# Designing a minibinder against a Rhodococcus DUF6508 domain-containing protein

Target sequence: MGTELDDAPFIEAIDAMTPRDWEELRSLVSNLDSYSSSCARDDTAAAEASADLSVVGWAWDFLHDRGLIVPFDWPSWEGKAVLELSDPRPIGHASAADCLRYLTVSVRADRYVVGAFESYVEDGLMGSLLRRLLETTGNAS

Starting binder sequence: MSKKERRFIRILRRIFRLIFFLLLFIRLSLKKKGKSKEEKEEDRKIIERFIEKIIELIEELLQ

Co-folded model of the target and the binder:
Amino acid sequence: MGTELDDAPFIEAIDAMTPRDWEELRSLVSNLDSYSSSCARDDTAAAEASADLSVVGWAWDFLHDRGLIVPFDWPSWEGKAVLELSDPRPIGHASAADCLRYLTVSVRADRYVVGAFESYVEDGLMGSLLRRLLETTGNAS
Amino acid sequence: MSKKERRFIRILRRIFRLIFFLLLFIRLSLKKKGKSKEEKEEDRKIIERFIEKIIELIEELLQ
Repeated sequence: MGTELDDAPFIEAIDAMTPRDWEELRSLVSNLDSYSSSCARDDTAAAEASADLSVVGWAWDFLHDRGLIVPFDWPSWEGKAVLELSDPRPIGHASAADCLRYLTVSVRADRYVVGAFESYVEDGLMGSLLRRLLETTGNAS
Repeated sequence: MSKKERRFIRILRRIFRLIFFLLLFIRLSLKKKGKSKEEKEEDRKIIERFIEKIIELIEELLQ
């Protein structure tokens, strides 16, 4: 199983996105960045993010409703270490298909670690992934 | 929930997330057969990076 990655289902998911979907994604990324920046300013636990869980729910619903969570054998995929160890952001070199693989990993992690998806949003990784997706597909603007 | 509690839970979730993925990586690394010296060293470095990041977060939690 694990010697060749099949990008086709990921590319199909990307190709199914409409111009309106990409527009919504750009807006979502802006709001995710604002939210995660608010979380980061809480160095002393004195300030909390101004946005509530609604942006987390928006990201979750968008990914599922637009077919961006594509099933694959993520537990066997060695690339998931890159997701957790990306500093200074090897995500900046990810293909569009790998972006979707990372998104699927982030969603599936929530099955095993309560609040994992929310934690990816809070630490800015979700915004970075989605921005990279916009860049690789020519939809950043 | 208080601001302190939200920060504590936020950092703790990141720690558990990293521990979970570290354990998955270790299992994958142990299943591989016939690893070269280079592959063994690369896997060791990845494990060390996970551990370093976990320690960093624990230090942040305790501040």

Nothing was measured at the bench: every structure and outcome here came from computational prediction.

## Contacts across both helices

The first candidate made the binder replacements Met1→Pro/Arg14→Lys/Phe50→Tyr. Met1 had no lasting contact, Arg14 formed a salt bridge with the target's Asp123, and Phe50, on the second helix, lay against its Ala81, Glu84 and Leu85. Predicted affinity increased, making this the current lead. Lys14 and Tyr50 kept their predecessors' partners, Pro1 stayed clear, and binder Arg17 gained contact with target Ala116. Such similar contacts left the gain largely unexplained.

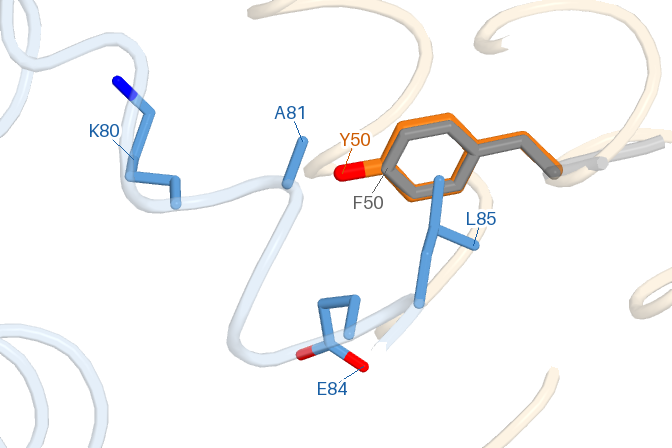
Phe50→Tyr beside target Ala81, Glu84 and Leu85, with the old side chain gray, the new one orange and target residues blue. In every panel, a dashed line is a polar contact in that particular model; the text goes by what most predictions agree on, which may be fewer bonds.

## The middle of the first helix and the loop

Phe20→Ala/Leu28→Ile/Lys32→Arg altered residues touching, respectively, the target's Tyr112 and Val113, Ser76, and Glu78. The candidate was predicted to bind much more weakly and had no reliable placement. Stripping a ring from a hydrophobic patch seemed the likeliest cause, though it was not isolated.

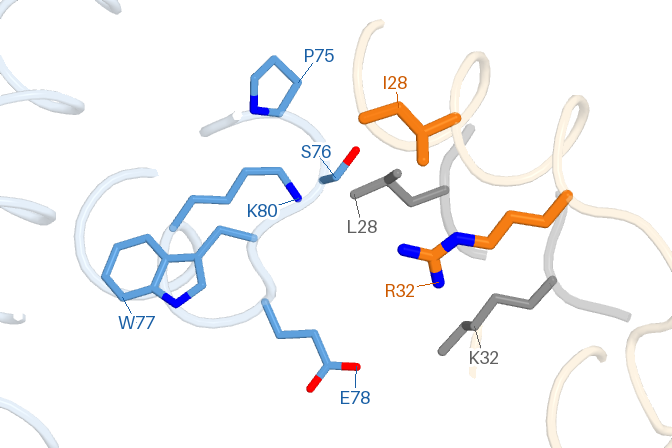
Leu28→Ile and Lys32→Arg near target Pro75, Ser76 and Glu78.

Next came Phe21→Val/Lys32→Tyr/Tyr50→Trp. Phe21 had reached the target's Lys80, Glu84, Val105 and Ala109, Lys32 paired with its Glu78, and Tyr50 covered its Ala81, Glu84 and Leu85. Predicted affinity decreased sharply, leaving no trustworthy pose. Valine may have been too short, tryptophan too bulky, or the lost charge too costly.

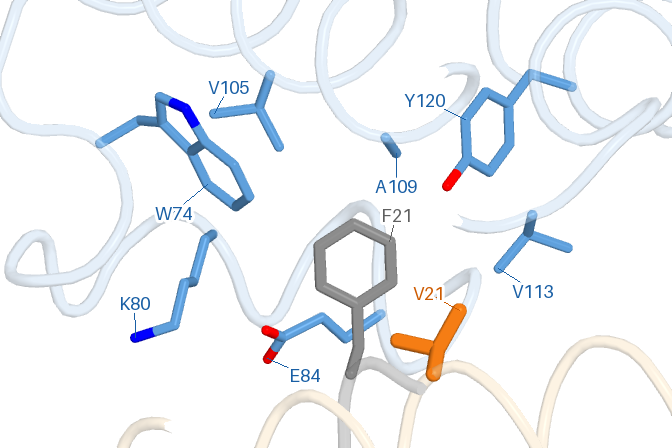
Phe21→Val among target Lys80, Glu84, Val105 and Ala109.

## The basic face of the first helix

In Arg6→Val/Arg10→Tyr/Leu18→Arg, the original Arg6 grazed target Ala47, Arg10 bridged to target Asp42 and touched Glu122, and Leu18 rested on target Glu84. The replacements were predicted to destabilize the complex severely, and its geometry became uncertain. Removing positive charge opposite an acidic surface was one plausible reason.

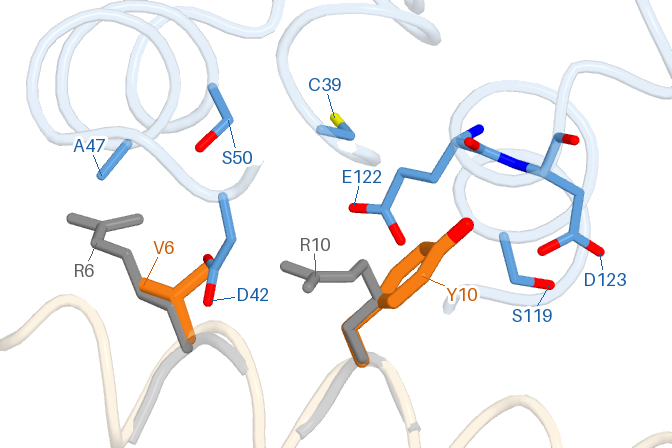
Arg10→Tyr and Arg6→Val, laid onto the earlier design's pose, near target Asp42, Ala47 and Glu122.

Arg13→Asp/Phe20→Tyr/Arg49→Asn changed a salt-bridge partner of target Glu118, the ring against target Tyr112 and Val113, and a hydrogen bond to the target's Leu85 backbone. This candidate was predicted to bind far worse, with no dependable pose. Aspartate facing glutamate would be expected to repel, although the other replacements could have contributed.

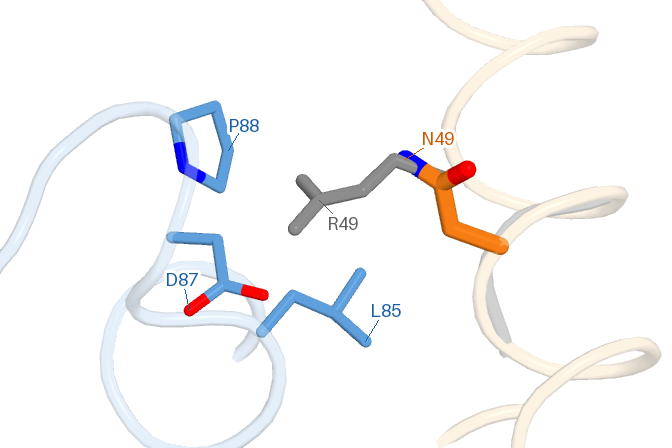
Arg49→Asn, laid onto the earlier design's pose, near target Leu85 and Asp87.

Arg7→Tyr/Arg13→Lys/Arg17→Gln followed. Arg7 brushed target Asp42, and Arg13 met target Gly115 and Glu118. Arg17 bridged the target's Glu84 and Asp123, hydrogen-bonded to Ser119 and lay against Ala116 and Tyr120. Predicted affinity decreased steeply, and the binder could not be placed reliably. Glutamine can donate hydrogen bonds but cannot form salt bridges, which made position 17 the main suspect.

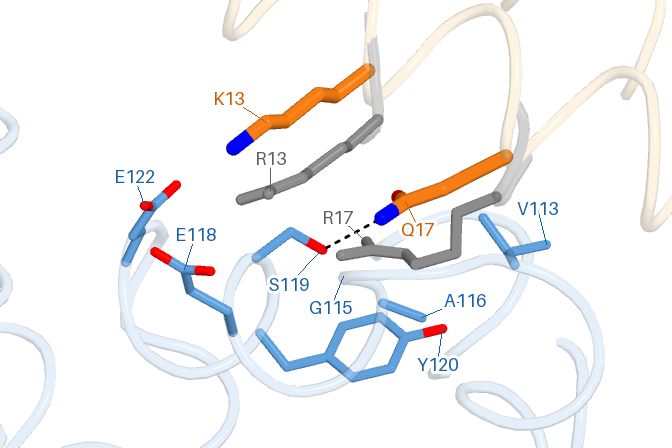
Arg17→Gln and Arg13→Lys near target Glu118, Ser119 and Tyr120.

## Around the target's Lys80 and Glu84

Another candidate carried Lys3→Ala/Phe21→Met/Arg27→Ile. Lys3 touched target Asp42, Phe21 sat among the target's Lys80, Glu84, Val105 and Ala109, and Arg27 had no consistent partner. It was predicted to bind more tightly and became the current lead. Ala3 skimmed target Thr44 and Ala47, Met21 retained only Glu84, and Ile27 remained free, while binder Leu24 gained contact with target Trp74 and Pro75. Flexible methionine may have let the helix settle differently, but no single replacement could be credited.

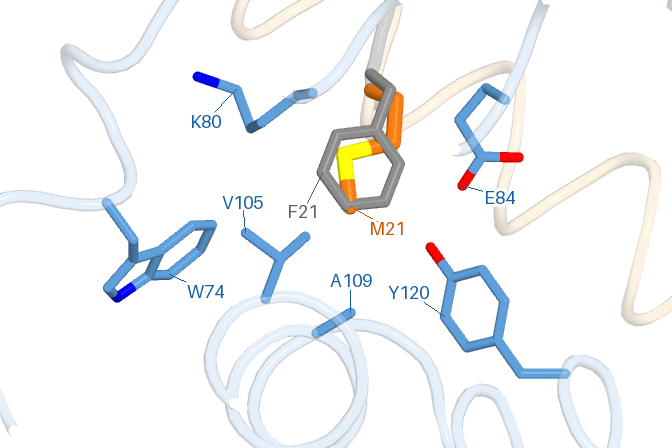
Phe21→Met near target Lys80, Glu84, Val105 and Ala109.

Arg17→Asn/Arg49→Lys replaced the arginine spanning target Glu84 and Asp123, along with the one holding the target's Leu85 backbone and, in this lead, Asp87. A large decrease in predicted affinity followed, without a credible pose. Lysine preserved the charge at 49, so the short, neutral Asn17 looked more responsible.

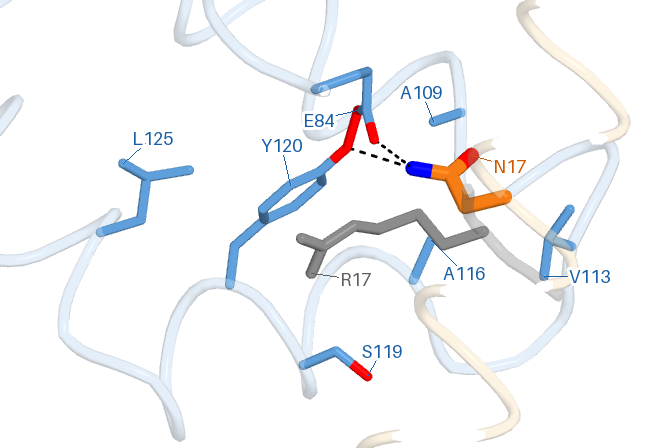
Arg17→Asn near target Glu84, Ser119 and Tyr120.

Arg17→Asn/Phe20→Leu again altered the link to target Glu84 and Asp123, together with the ring lying on target Trp74, Tyr112 and Val113. The pair was predicted to destabilize the complex greatly, and no convincing arrangement emerged. Leucine offers less surface to aromatic neighbors, but its effect could not be separated from that of losing Arg17.

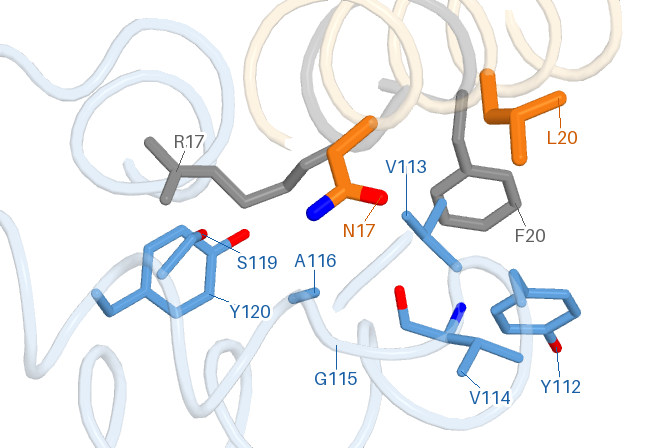
Arg17→Asn and Phe20→Leu near target Tyr112, Val113 and Ser119.

## The flanks of the central patch

Before Arg13→Lys/Leu28→Asn, Arg13 touched target Gly115 and paired with its Glu118 and Glu122, while Leu28 leaned on target Ser76. This candidate was predicted to bind better and took over as the current lead. Lys13 kept the same partners, Asn28 hydrogen-bonded to the target's Pro75 backbone, and binder Met21 picked up target Lys80. A small amide plausibly suited this polar edge better than leucine. Lysine's acceptance at 13 also pointed toward positions 7 or 17 in the earlier Arg7→Tyr/Arg13→Lys/Arg17→Gln loss.

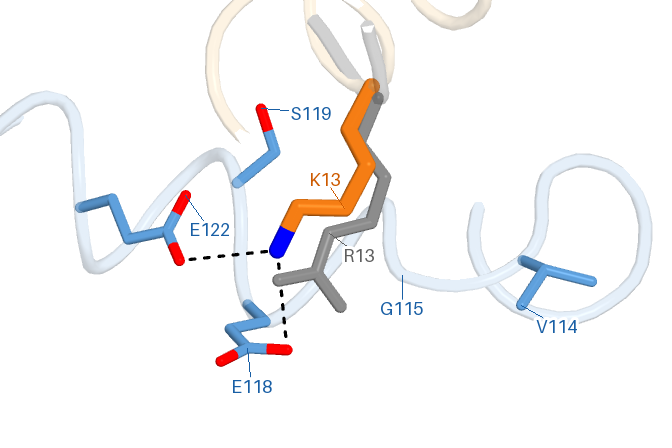
Arg13→Lys beside target Gly115, Glu118 and Glu122.

Ala3→Lys/Lys14→Arg restored two starting residues, where Ala3 had barely reached target Thr44 and Lys14 had paired with target Asp123. Predicted affinity was essentially unchanged, and the current lead stayed. Lys3 touched target Asp42, and Arg14 contacted Asp123 without a salt bridge. Neither choice seemed decisive, unless their effects cancelled.

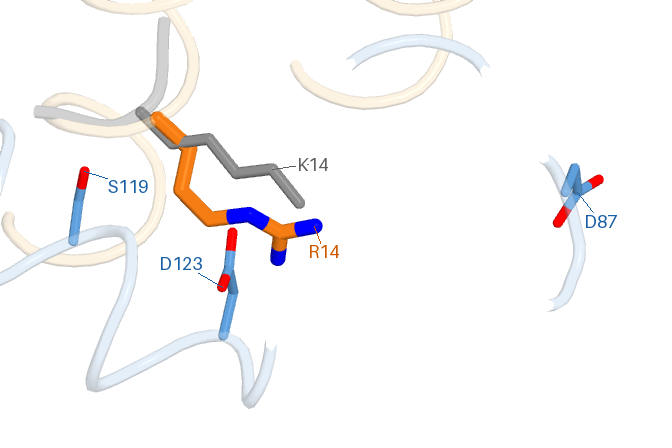
Lys14→Arg near target Asp123.

Lys14→Arg/Met21→Phe/Tyr50→Phe also restored starting residues. Lys14 faced target Asp123, Met21 touched target Lys80 and Glu84, and Tyr50 lay on target Ala81, Glu84 and Leu85. The candidate was predicted to bind more weakly. Arg14 and Phe50 kept the same partners, and Phe21 even regained target Val105 and Ala109, so the contacts did not explain the decline. Since Arg14 had just been tolerated, Met21, Tyr50 or both probably mattered.

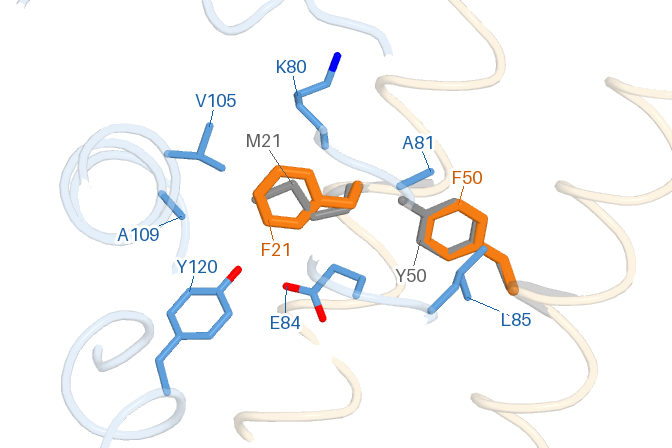
Met21→Phe and Tyr50→Phe near target Lys80, Glu84, Leu85 and Val105.

## The target's acidic side chains

Lys14→Glu/Phe16→Met/Lys32→Tyr changed the salt-bridge partners of target Asp123 and Glu78, plus a ring that only grazed target Val113. Predicted affinity decreased drastically, and the pose was unresolved. Glu14 would have set like charges face to face, probably compounding the loss of Lys32.

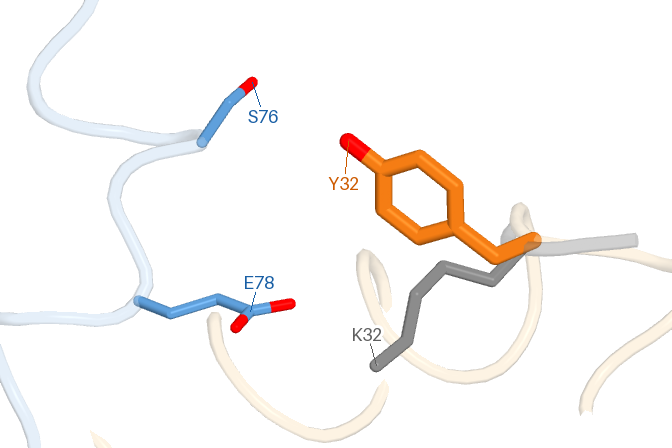
Lys32→Tyr, laid onto the earlier design's pose, near target Ser76 and Glu78.

Arg10→Asn/Lys32→Arg/Lys53→Ser came next. Arg10 bridged to target Asp42, hydrogen-bonded to the Cys39 backbone and touched Glu122. Lys32 paired with target Glu78, and Lys53 bonded to the target's Glu84 backbone. The candidate was predicted to bind far worse and lacked a reliable pose. Asparagine and serine likely lacked the reach and charge required, though Arg32 had also appeared in an earlier large loss.

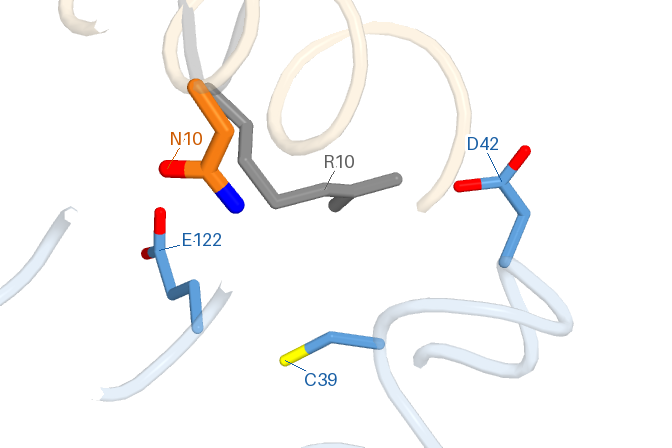
Arg10→Asn, laid onto the earlier design's pose, near target Cys39, Asp42 and Glu122.

Arg10→Lys/Arg17→Asn/Leu18→Val altered the link to target Cys39 and Asp42, the bridge between target Glu84 and Asp123, and the leucine against Glu84. It was predicted to bind much more weakly, with no clear placement. Asn17 was again suspect, and valine is also a poorer helix former than leucine.

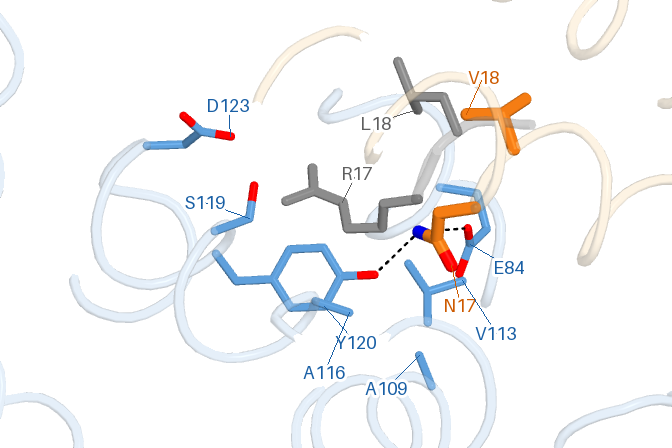
Arg17→Asn and Leu18→Val near target Glu84, Tyr120 and Asp123.

Arg17→Ala/Leu18→Phe replaced two neighbors that both contacted target Glu84, the arginine also reaching Asp123 and Ser119. These replacements were predicted to destabilize the complex profoundly, leaving its arrangement in doubt. Alanine could supply none of arginine's polar bonds, and a larger ring next door apparently did not compensate.

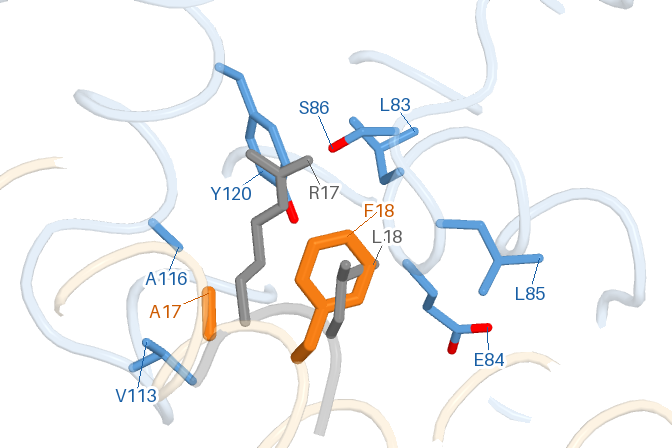
Arg17→Ala and Leu18→Phe near target Glu84, Ala116 and Tyr120.

## What this target wants from a binder

The best design carried Met1→Pro/Lys3→Ala/Arg13→Lys/Arg14→Lys/Phe21→Met/Arg27→Ile/Leu28→Asn/Phe50→Tyr. It was predicted to bind far more tightly than the start, with a confidently modelled interface.

Final binder sequence: PSAKERRFIRILKKIFRLIFMLLLFIINSLKKKGKSKEEKEEDRKIIERYIEKIIELIEELLQ

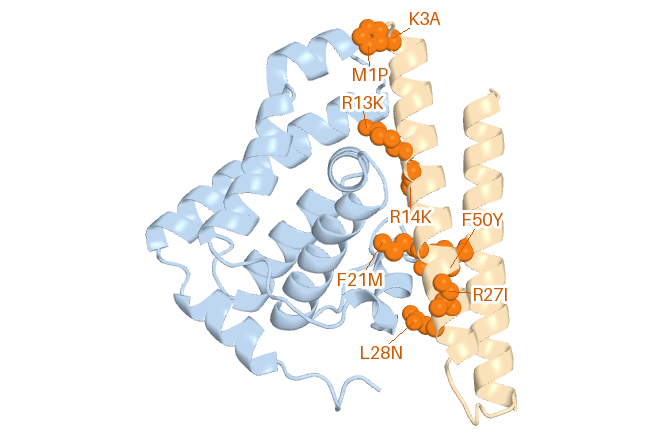
The final complex, with the target pale blue, the binder pale orange and side chains that differ from the start as orange spheres.

The predictions favored a positively charged helical face against the target's acids: Arg7 and Arg10 at Asp42, Lys13 at Glu118 and Glu122, lysine or arginine at 14 facing Asp123, and especially Arg17 between Glu84 and Asp123. They also favored keeping Lys32 opposite target Glu78.

Among the binder's hydrophobic residues, they favored Phe20 on target Trp74, Tyr112 and Val113, with Leu18, Met21 and Leu24 around target Glu84 and Lys80, and Tyr50 against target Ala81, Glu84 and Leu85. At the edges, binder Asn28, Arg49 and Lys53 supplied hydrogen bonds to the target's backbone.

The predictions argued against acidic residues at binder positions 13 or 14, neutral ones at 10, 17 or 32, and replacing Phe20. Each was tested only alongside other replacements, so individual blame remained an inference.